Design review of an antibody Fv against a HicB family antitoxin

The target, a type II toxin-antitoxin system HicB family antitoxin from the PVC group: MKTLFDYQVACRRDDNGSFAAYAPALTGCHAIGETPEAAQSELHHVFDMIVEEYREQGKPLPADDDLPPARSG

The starting Fv, numbered sequentially along each chain: VH: EVQLVESGGSVVQPGRALRLSCAASGITLSKKILYWVRQAPGKGLEWLGYINGRNGYTYYADSVKGRFTISRDNSKNTLYLQMNSLRIEDTAVYYCAKFIFLALAGPNSKNVWGQGTTVTVSS VL: QSVLTQPRSVSGSPGQSVTISCTGTSSDVGYLDYVSWYQQHPGKAPKFMIYDVSKRRSGVPDRFSGSKSGNTASLIISGLQAEDEADYYCSSEGPGLTQVFGGGTQLTVL

Folding the sequences together gives this model.
Amino acid sequence: MKTLFDYQVACRRDDNGSFAAYAPALTGCHAIGETPEAAQSELHHVFDMIVEEYREQGKPLPADDDLPPARSG
Amino acid sequence: EVQLVESGGSVVQPGRALRLSCAASGITLSKKILYWVRQAPGKGLEWLGYINGRNGYTYYADSVKGRFTISRDNSKNTLYLQMNSLRIEDTAVYYCAKFIFLALAGPNSKNVWGQGTTVTVSS
Amino acid sequence: QSVLTQPRSVSGSPGQSVTISCTGTSSDVGYLDYVSWYQQHPGKAPKFMIYDVSKRRSGVPDRFSGSKSGNTASLIISGLQAEDEADYYCSSEGPGLTQVFGGGTQLTVL
Repeated sequence: MKTLFDYQVACRRDDNGSFAAYAPALTGCHAIGETPEAAQSELHHVFDMIVEEYREQGKPLPADDDLPPARSG
Repeated sequence: EVQLVESGGSVVQPGRALRLSCAASGITLSKKILYWVRQAPGKGLEWLGYINGRNGYTYYADSVKGRFTISRDNSKNTLYLQMNSLRIEDTAVYYCAKFIFLALAGPNSKNVWGQGTTVTVSS
Repeated sequence: QSVLTQPRSVSGSPGQSVTISCTGTSSDVGYLDYVSWYQQHPGKAPKFMIYDVSKRRSGVPDRFSGSKSGNTASLIISGLQAEDEADYYCSSEGPGLTQVFGGGTQLTVL
């Protein structure tokens, strides 16, 4: 079973001072928070909900190796 | 077939509380993420928040955070919206909905909406 | 923060084509590349019509079509019929699996 730790995760500061956390290999797997920690915490909830929806539809979760070479960054 | 039916809307005074229900059939609430959306008279659609039916995780729009609480009872397959400290601007038709996620949308995707229940906040 | 802006109203005559625009105004998250469209008749819940910018849901007539150019999505309704008179909303999935709706466009068929 894949977990969020099986994916490359990025976190960046937005222009308004909030933080965006996301897993580029999973469409829609992104979240916003007031701190990097809050954004990453929200991302775990989003990931869980996306995994639940893939499971409900009987579809495999996309692999992280579908990403361009951002894994080196 | 999947159906969502809202109930509990009424006329209430400002400052009062009201609880709305959304009975689900054709889906298992404990396996779904369900949303509340409202529409004030003559206005557009406004997303309010959601609940993960499996673990109870909730997330709210800023406009209602702290006043509204989403909950569910999986044994009754029912979603709830508890609205506290109601204001005149909370007057709206309230919908519960199931949205398909962007990653999984396809030609047979089903976003399901209830028929709505009307809340009028008036003195 | 409102992400999606629509005109308040548009009108057309039976048989004509109309276009309803939906323009993104977000600067912070940049992920609104996939727009859906809903149709809502008075007293009814919204009906899901188009997903992923241009893909029609099963059962939606082919006179409804969608497109996107830059930061603007468009719903095009050709061969207008009286039953097309309704409100139309664009929508997208926001961060945290939130839902973002445009302000809605009232279509009048004259």

The site is an acidic helical face running from the target's Glu42 to Gln57, with hydrophobic Val46, Met49 and Ile50 in its middle. Beside it lie a strand, His30 to Ile32, and a loop carrying Thr27 and Gly28. The heavy-chain loops cover the helix, while light-chain CDR-L3 meets the strand. All structures here, and all verdicts on whether binding rises, falls or holds, come from computation rather than measurement.

Heavy-chain p.Lys32Arg/p.Ala105Val outperforms the starting design in silico and becomes the running best. In CDR-H1, Arg32 keeps the lysine's salt bridge to the target's Glu56 and also lies against that residue. Position 105 makes no lasting contact either way. The broader guanidinium group may help, but neither mutation is tested alone.

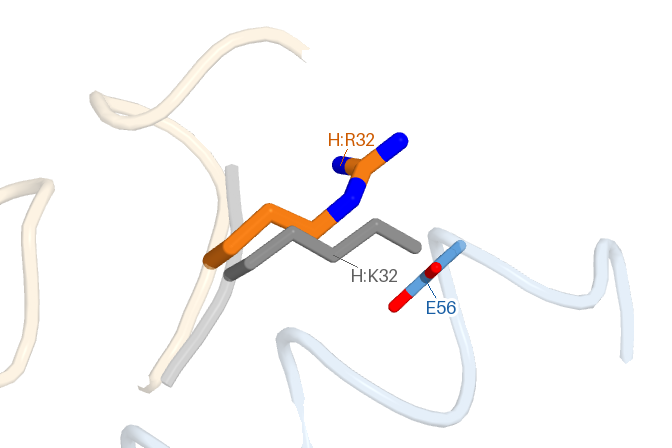
Heavy-chain p.Lys32Arg beside the target's Glu56, with the old side chain gray, the new one orange and target residues blue. Here and below, any dashes link polar atoms that lie close in one sampled model; the text follows the consensus of the predictions, so the two can differ.

With heavy-chain p.Tyr57Gln and light-chain p.Tyr31Leu, the modelled interaction gets much weaker. In CDR-H2, Tyr57 hydrogen-bonds to the target's Glu42 and covers His45 and Met49; glutamine reaches only His45. Heavy-chain Asn52 also loses its hydrogen bond to the target's Glu52. The light-chain position has no steady contact, so the missing heavy-chain ring is the likelier cause.

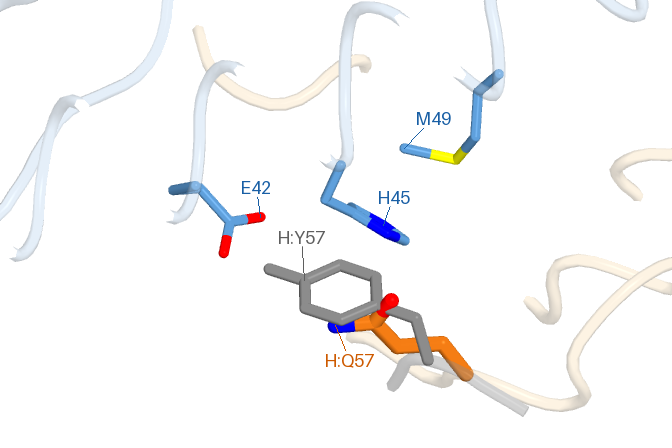
Heavy-chain p.Tyr57Gln with the target's Glu42, His45 and Met49.

Heavy-chain p.Leu104Arg is a far poorer predicted binder than the running best. The CDR-H3 leucine rests against the target's Glu53, Tyr54 and Gln57, whereas the arginine variant cannot be placed reliably. Despite the nearby acid, this spot seems to suit a compact hydrocarbon better than a long, charged side chain.

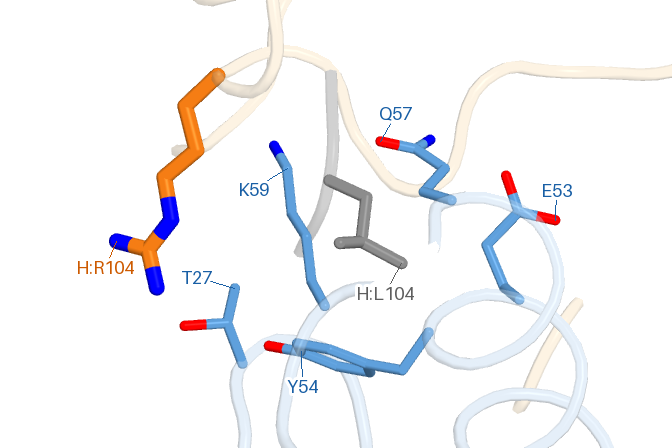
Heavy-chain p.Leu104Arg, laid onto the earlier pose, with the target's Thr27, Glu53, Tyr54, Gln57 and Lys59.

Heavy-chain p.Ile100Pro strengthens the modelled interaction and is carried forward. Isoleucine only grazes the target's Glu53 and Gln57, and proline makes no steady contact, but the pose shifts. Heavy-chain Asn52 trades the target's Glu52 for Glu42, heavy-chain Arg54 gains a salt bridge to the target's Asp48, and heavy-chain Tyr50 leaves the target's Met49. Proline restricts the backbone, so it may act by shaping CDR-H3.

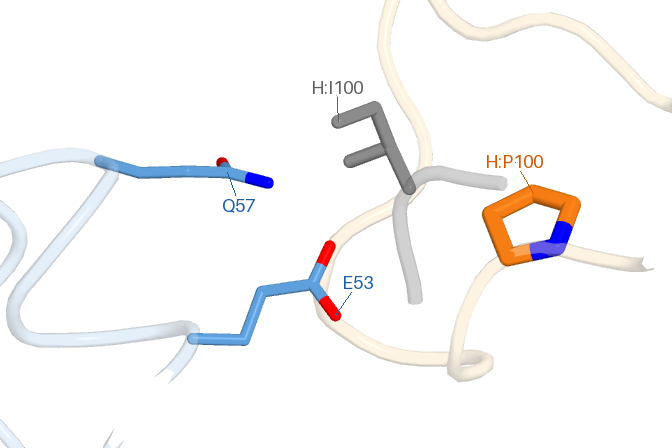
Heavy-chain p.Ile100Pro near the target's Glu53 and Gln57.

Heavy-chain p.Phe101Ile/p.Leu104Tyr with light-chain p.Leu97Tyr underperforms badly in silico. Phe101 ordinarily sits against the target's Met49 and Ile50, Leu104 against the helix end, and Leu97 against the target's His30 and Val46. With all of them reshaped, no dependable pose emerges, and the blame cannot be divided.

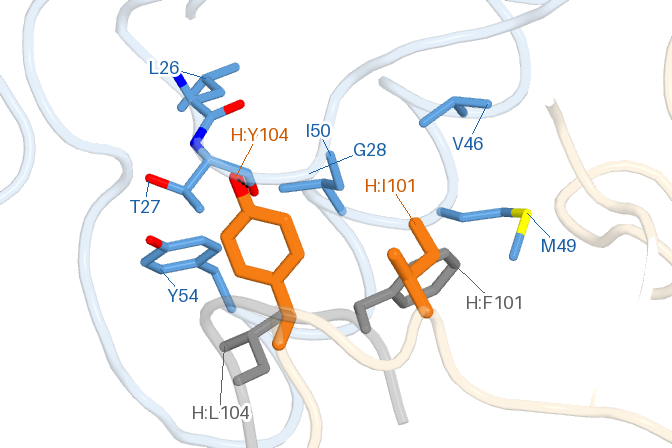
Heavy-chain p.Phe101Ile/p.Leu104Tyr with the target's Leu26, Thr27, Gly28, Val46, Met49, Ile50 and Tyr54.

Predicted binding falls steeply with heavy-chain p.Phe101His and light-chain p.Leu97Ala. A polar ring replaces the phenyl group over the target's Met49 and Ile50, and alanine shortens the side chain that reaches its Val46. The pose becomes uncertain, plausibly because the hydrophobic patch is less well covered.

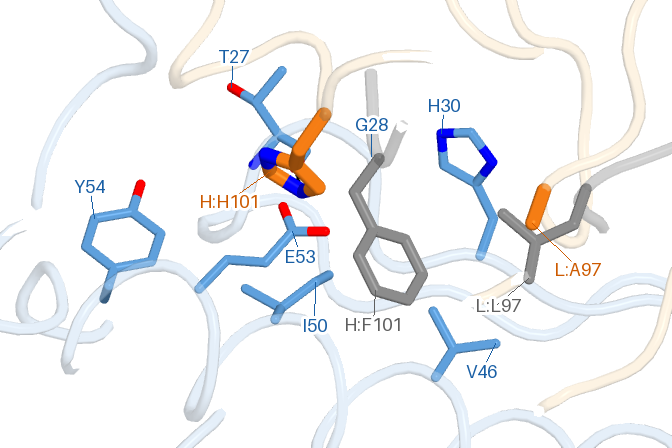
Heavy-chain p.Phe101His and light-chain p.Leu97Ala with the target's Thr27, Gly28, His30, Val46, Ile50, Glu53 and Tyr54.

Combining heavy-chain p.Ile33Gly/p.Tyr50Phe with light-chain p.Gly94Ser gives a much poorer predicted binder. Heavy-chain Ile33 leans on the target's Met49, while the other mutated residues merely brush its strand. The variant finds no trustworthy pose. Stripping the isoleucine side chain is a natural suspect, though it is not isolated.

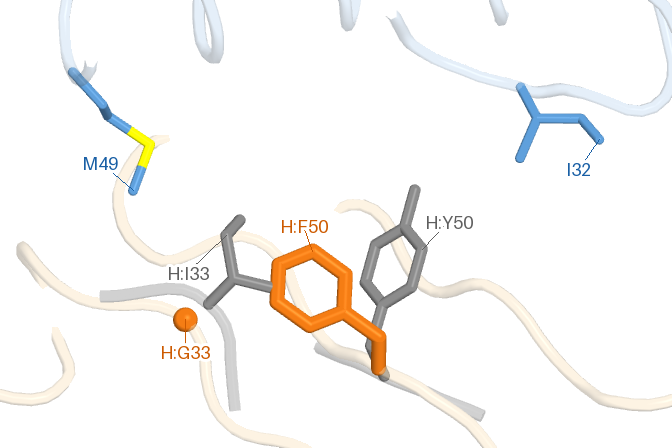
Heavy-chain p.Ile33Gly/p.Tyr50Phe, laid onto the earlier pose, with the target's Ile32 and Met49.

Heavy-chain p.Lys31Phe/p.Tyr57Arg/p.Ala103His greatly underperforms the running best in silico. Phe31 gains contact with the target's Asp48 and Glu52, and His103 hydrogen-bonds to the target's Thr27 backbone. Arg57, however, loses the tyrosine's bond to the target's Ile32 backbone and hardly reaches Glu42. The pose shifts and neighbouring CDR-H2 hydrogen bonds disappear, which may outweigh the additions.

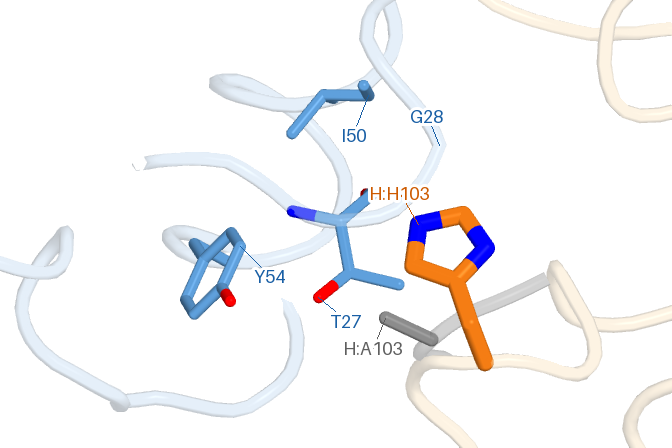
Heavy-chain p.Ala103His with the target's Thr27, Gly28, Ile50 and Tyr54.

The modelled interaction is far weaker with heavy-chain p.Leu104Val/p.Lys110Leu. Valine still touches the target's Glu53 and Tyr54 and keeps a backbone hydrogen bond to Gln57, but no longer nestles against that glutamine. Position 110 has no steady contact. Since salt bridges appear elsewhere, the contacts do not readily explain so large a drop.

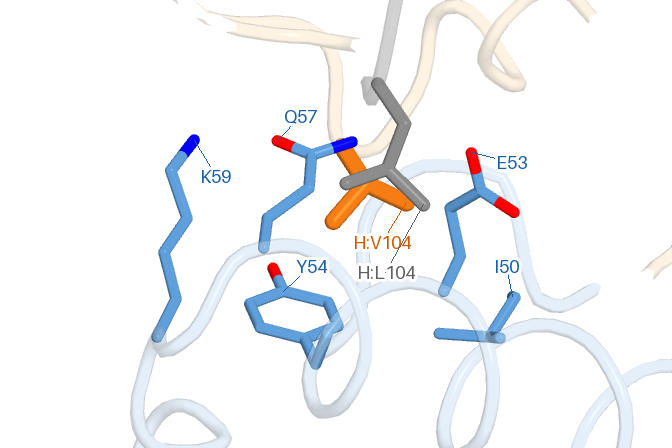
Heavy-chain p.Leu104Val with the target's Ile50, Glu53, Tyr54, Gln57 and Lys59.

Heavy-chain p.Lys31Ser alone makes a much poorer predicted binder. Both side chains only skim the target, near its Glu56. Heavy-chain Arg54 switches its salt bridge from the target's Asp48 to Glu52, and heavy-chain Leu102 leaves the target's Gly28. These modest rearrangements leave the size of the loss unexplained.

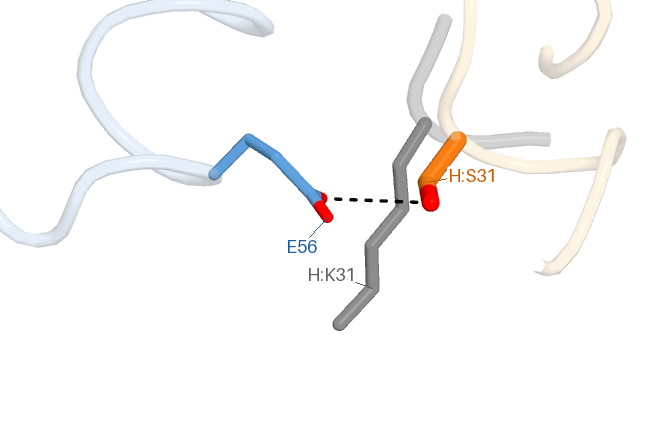
Heavy-chain p.Lys31Ser near the target's Glu56, with the old binder laid onto the new pose.

On its own, heavy-chain p.Phe101His sharply weakens the modelled interaction. The phenyl ring's fit against the target's Met49 and Ile50 gives way to an unresolved pose. This mutation is therefore enough for a large loss without light-chain p.Leu97Ala, suggesting that the patch needs a sizeable nonpolar partner.

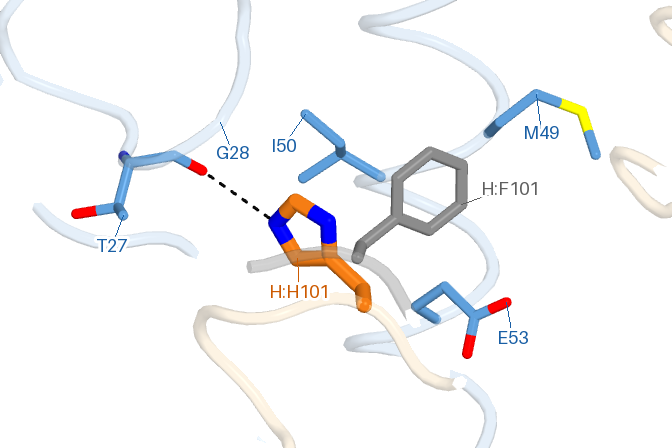
Heavy-chain p.Phe101His with the target's Thr27, Gly28, Met49, Ile50 and Glu53.

Heavy-chain p.Arg54Leu/p.Tyr57Phe with light-chain p.Glu93Asp underperforms by a wide margin in silico. Leu54 gives up the salt bridge to the target's Asp48 and the hydrogen bond to its His45. Phe57 stays against the target's Glu42 but lacks the hydroxyl to bond with the Ile32 backbone. The shorter Asp93 loses the target's His30. Each mutation removes polar contact, so any could contribute.

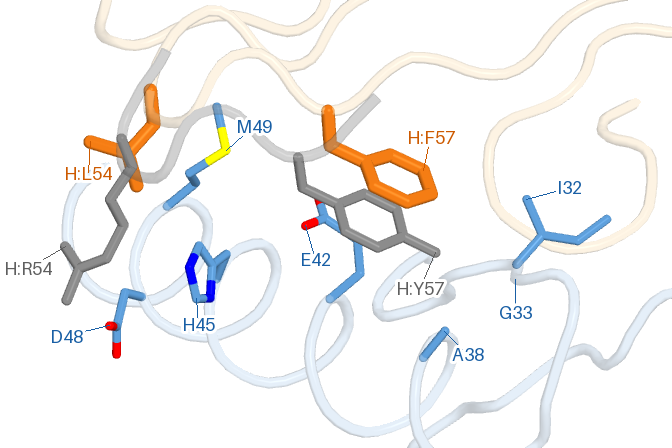
Heavy-chain p.Arg54Leu/p.Tyr57Phe with the target's Ile32, Gly33, Ala38, Glu42, His45, Asp48 and Met49.

Heavy-chain p.Lys31Gly/p.Arg32Thr/p.Tyr59Lys is a better predicted binder and takes over as the running best. Lys59 exchanges the tyrosine's contacts with the target's Ser18 and Ile32 for a salt bridge to Glu42. Thr32 hydrogen-bonds to the target's Glu56, where arginine had drifted out of contact, and Gly31 stays peripheral. The pose shifts, returning heavy-chain Tyr50 to the target's Met49 and heavy-chain Asn52 to the target's Glu52. Better pairing with the acids is plausible, but the credit belongs to the set.

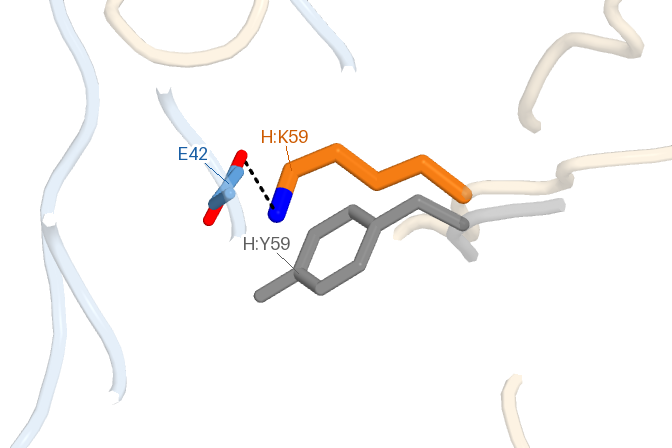
Heavy-chain p.Tyr59Lys with the target's Glu42, the old binder laid onto the new pose.

With heavy-chain p.Tyr57Thr/p.Leu104His, predicted binding drops a long way. Threonine keeps the target's His45 but misses Met49. Histidine bonds to the target's Thr27 backbone and retains Tyr54, abandoning Glu53 and Gln57. In the shifted pose, heavy-chain Phe101 also loses the target's Ile50, so poorer coverage of the helix is a likely cause.

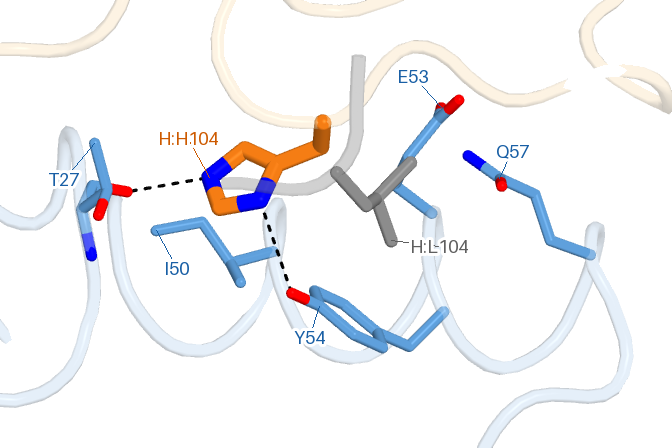
Heavy-chain p.Leu104His with the target's Thr27, Ile50, Glu53, Tyr54 and Gln57.

Light-chain p.Tyr34Phe underperforms the running best in silico. The CDR-L1 ring still meets the target's Thr27 and now touches Arg71, but heavy-chain Ala103 loses its backbone hydrogen bond to that threonine and heavy-chain Leu102 slips off it. The hydroxyl may help position CDR-H3 indirectly.

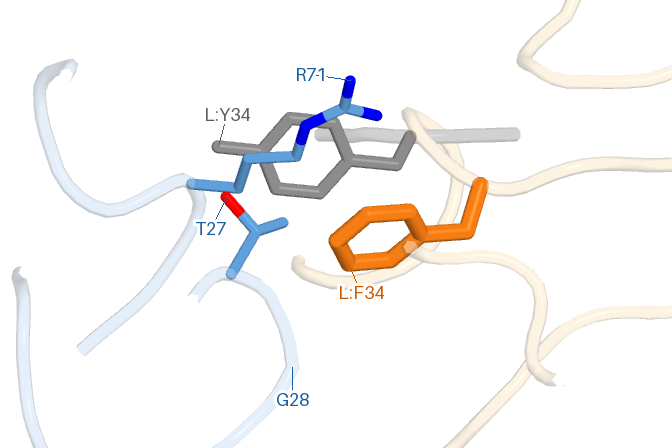
Light-chain p.Tyr34Phe with the target's Thr27, Gly28 and Arg71.

The best design overall carries heavy-chain p.Lys31Gly/p.Lys32Thr/p.Tyr59Lys/p.Ile100Pro/p.Ala105Val and an unchanged light chain. It is a far better predicted binder than the start, with a confidently modelled interface.

Its sequence: VH: EVQLVESGGSVVQPGRALRLSCAASGITLSGTILYWVRQAPGKGLEWLGYINGRNGYTKYADSVKGRFTISRDNSKNTLYLQMNSLRIEDTAVYYCAKFPFLALVGPNSKNVWGQGTTVTVSS VL: QSVLTQPRSVSGSPGQSVTISCTGTSSDVGYLDYVSWYQQHPGKAPKFMIYDVSKRRSGVPDRFSGSKSGNTASLIISGLQAEDEADYYCSSEGPGLTQVFGGGTQLTVL

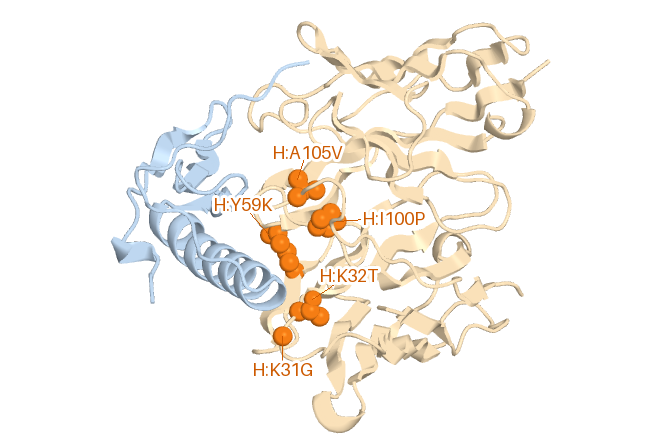
The whole final complex, target pale blue and binder pale orange, with side chains that differ from the start as orange spheres.

The predictions favor a nonpolar centre ringed by partners for the target's acids. Heavy-chain Phe101 and Ile33, with light-chain Leu97, cover the hydrophobic patch around the target's Met49, and heavy-chain Leu104 fits against its Tyr54. Heavy-chain Tyr57 lies over the target's His45 and Met49; every design replacing it fares much worse, though always alongside other mutations. At the rim, heavy-chain Lys59, Arg54 and Lys98 supply positive charge for the target's Glu42, Asp48, Glu52, Glu53 and Glu56, with heavy-chain Thr32 and Asn52 adding hydrogen bonds. The models also favor proline at heavy-chain 100 and tyrosine at light-chain 34, and retain the backbone bond from light-chain Gly96 to the target's His30. They argue against histidine at heavy-chain 101, arginine at heavy-chain 104, serine at heavy-chain 31, and trading central hydrophobic contact for an extra hydrogen bond.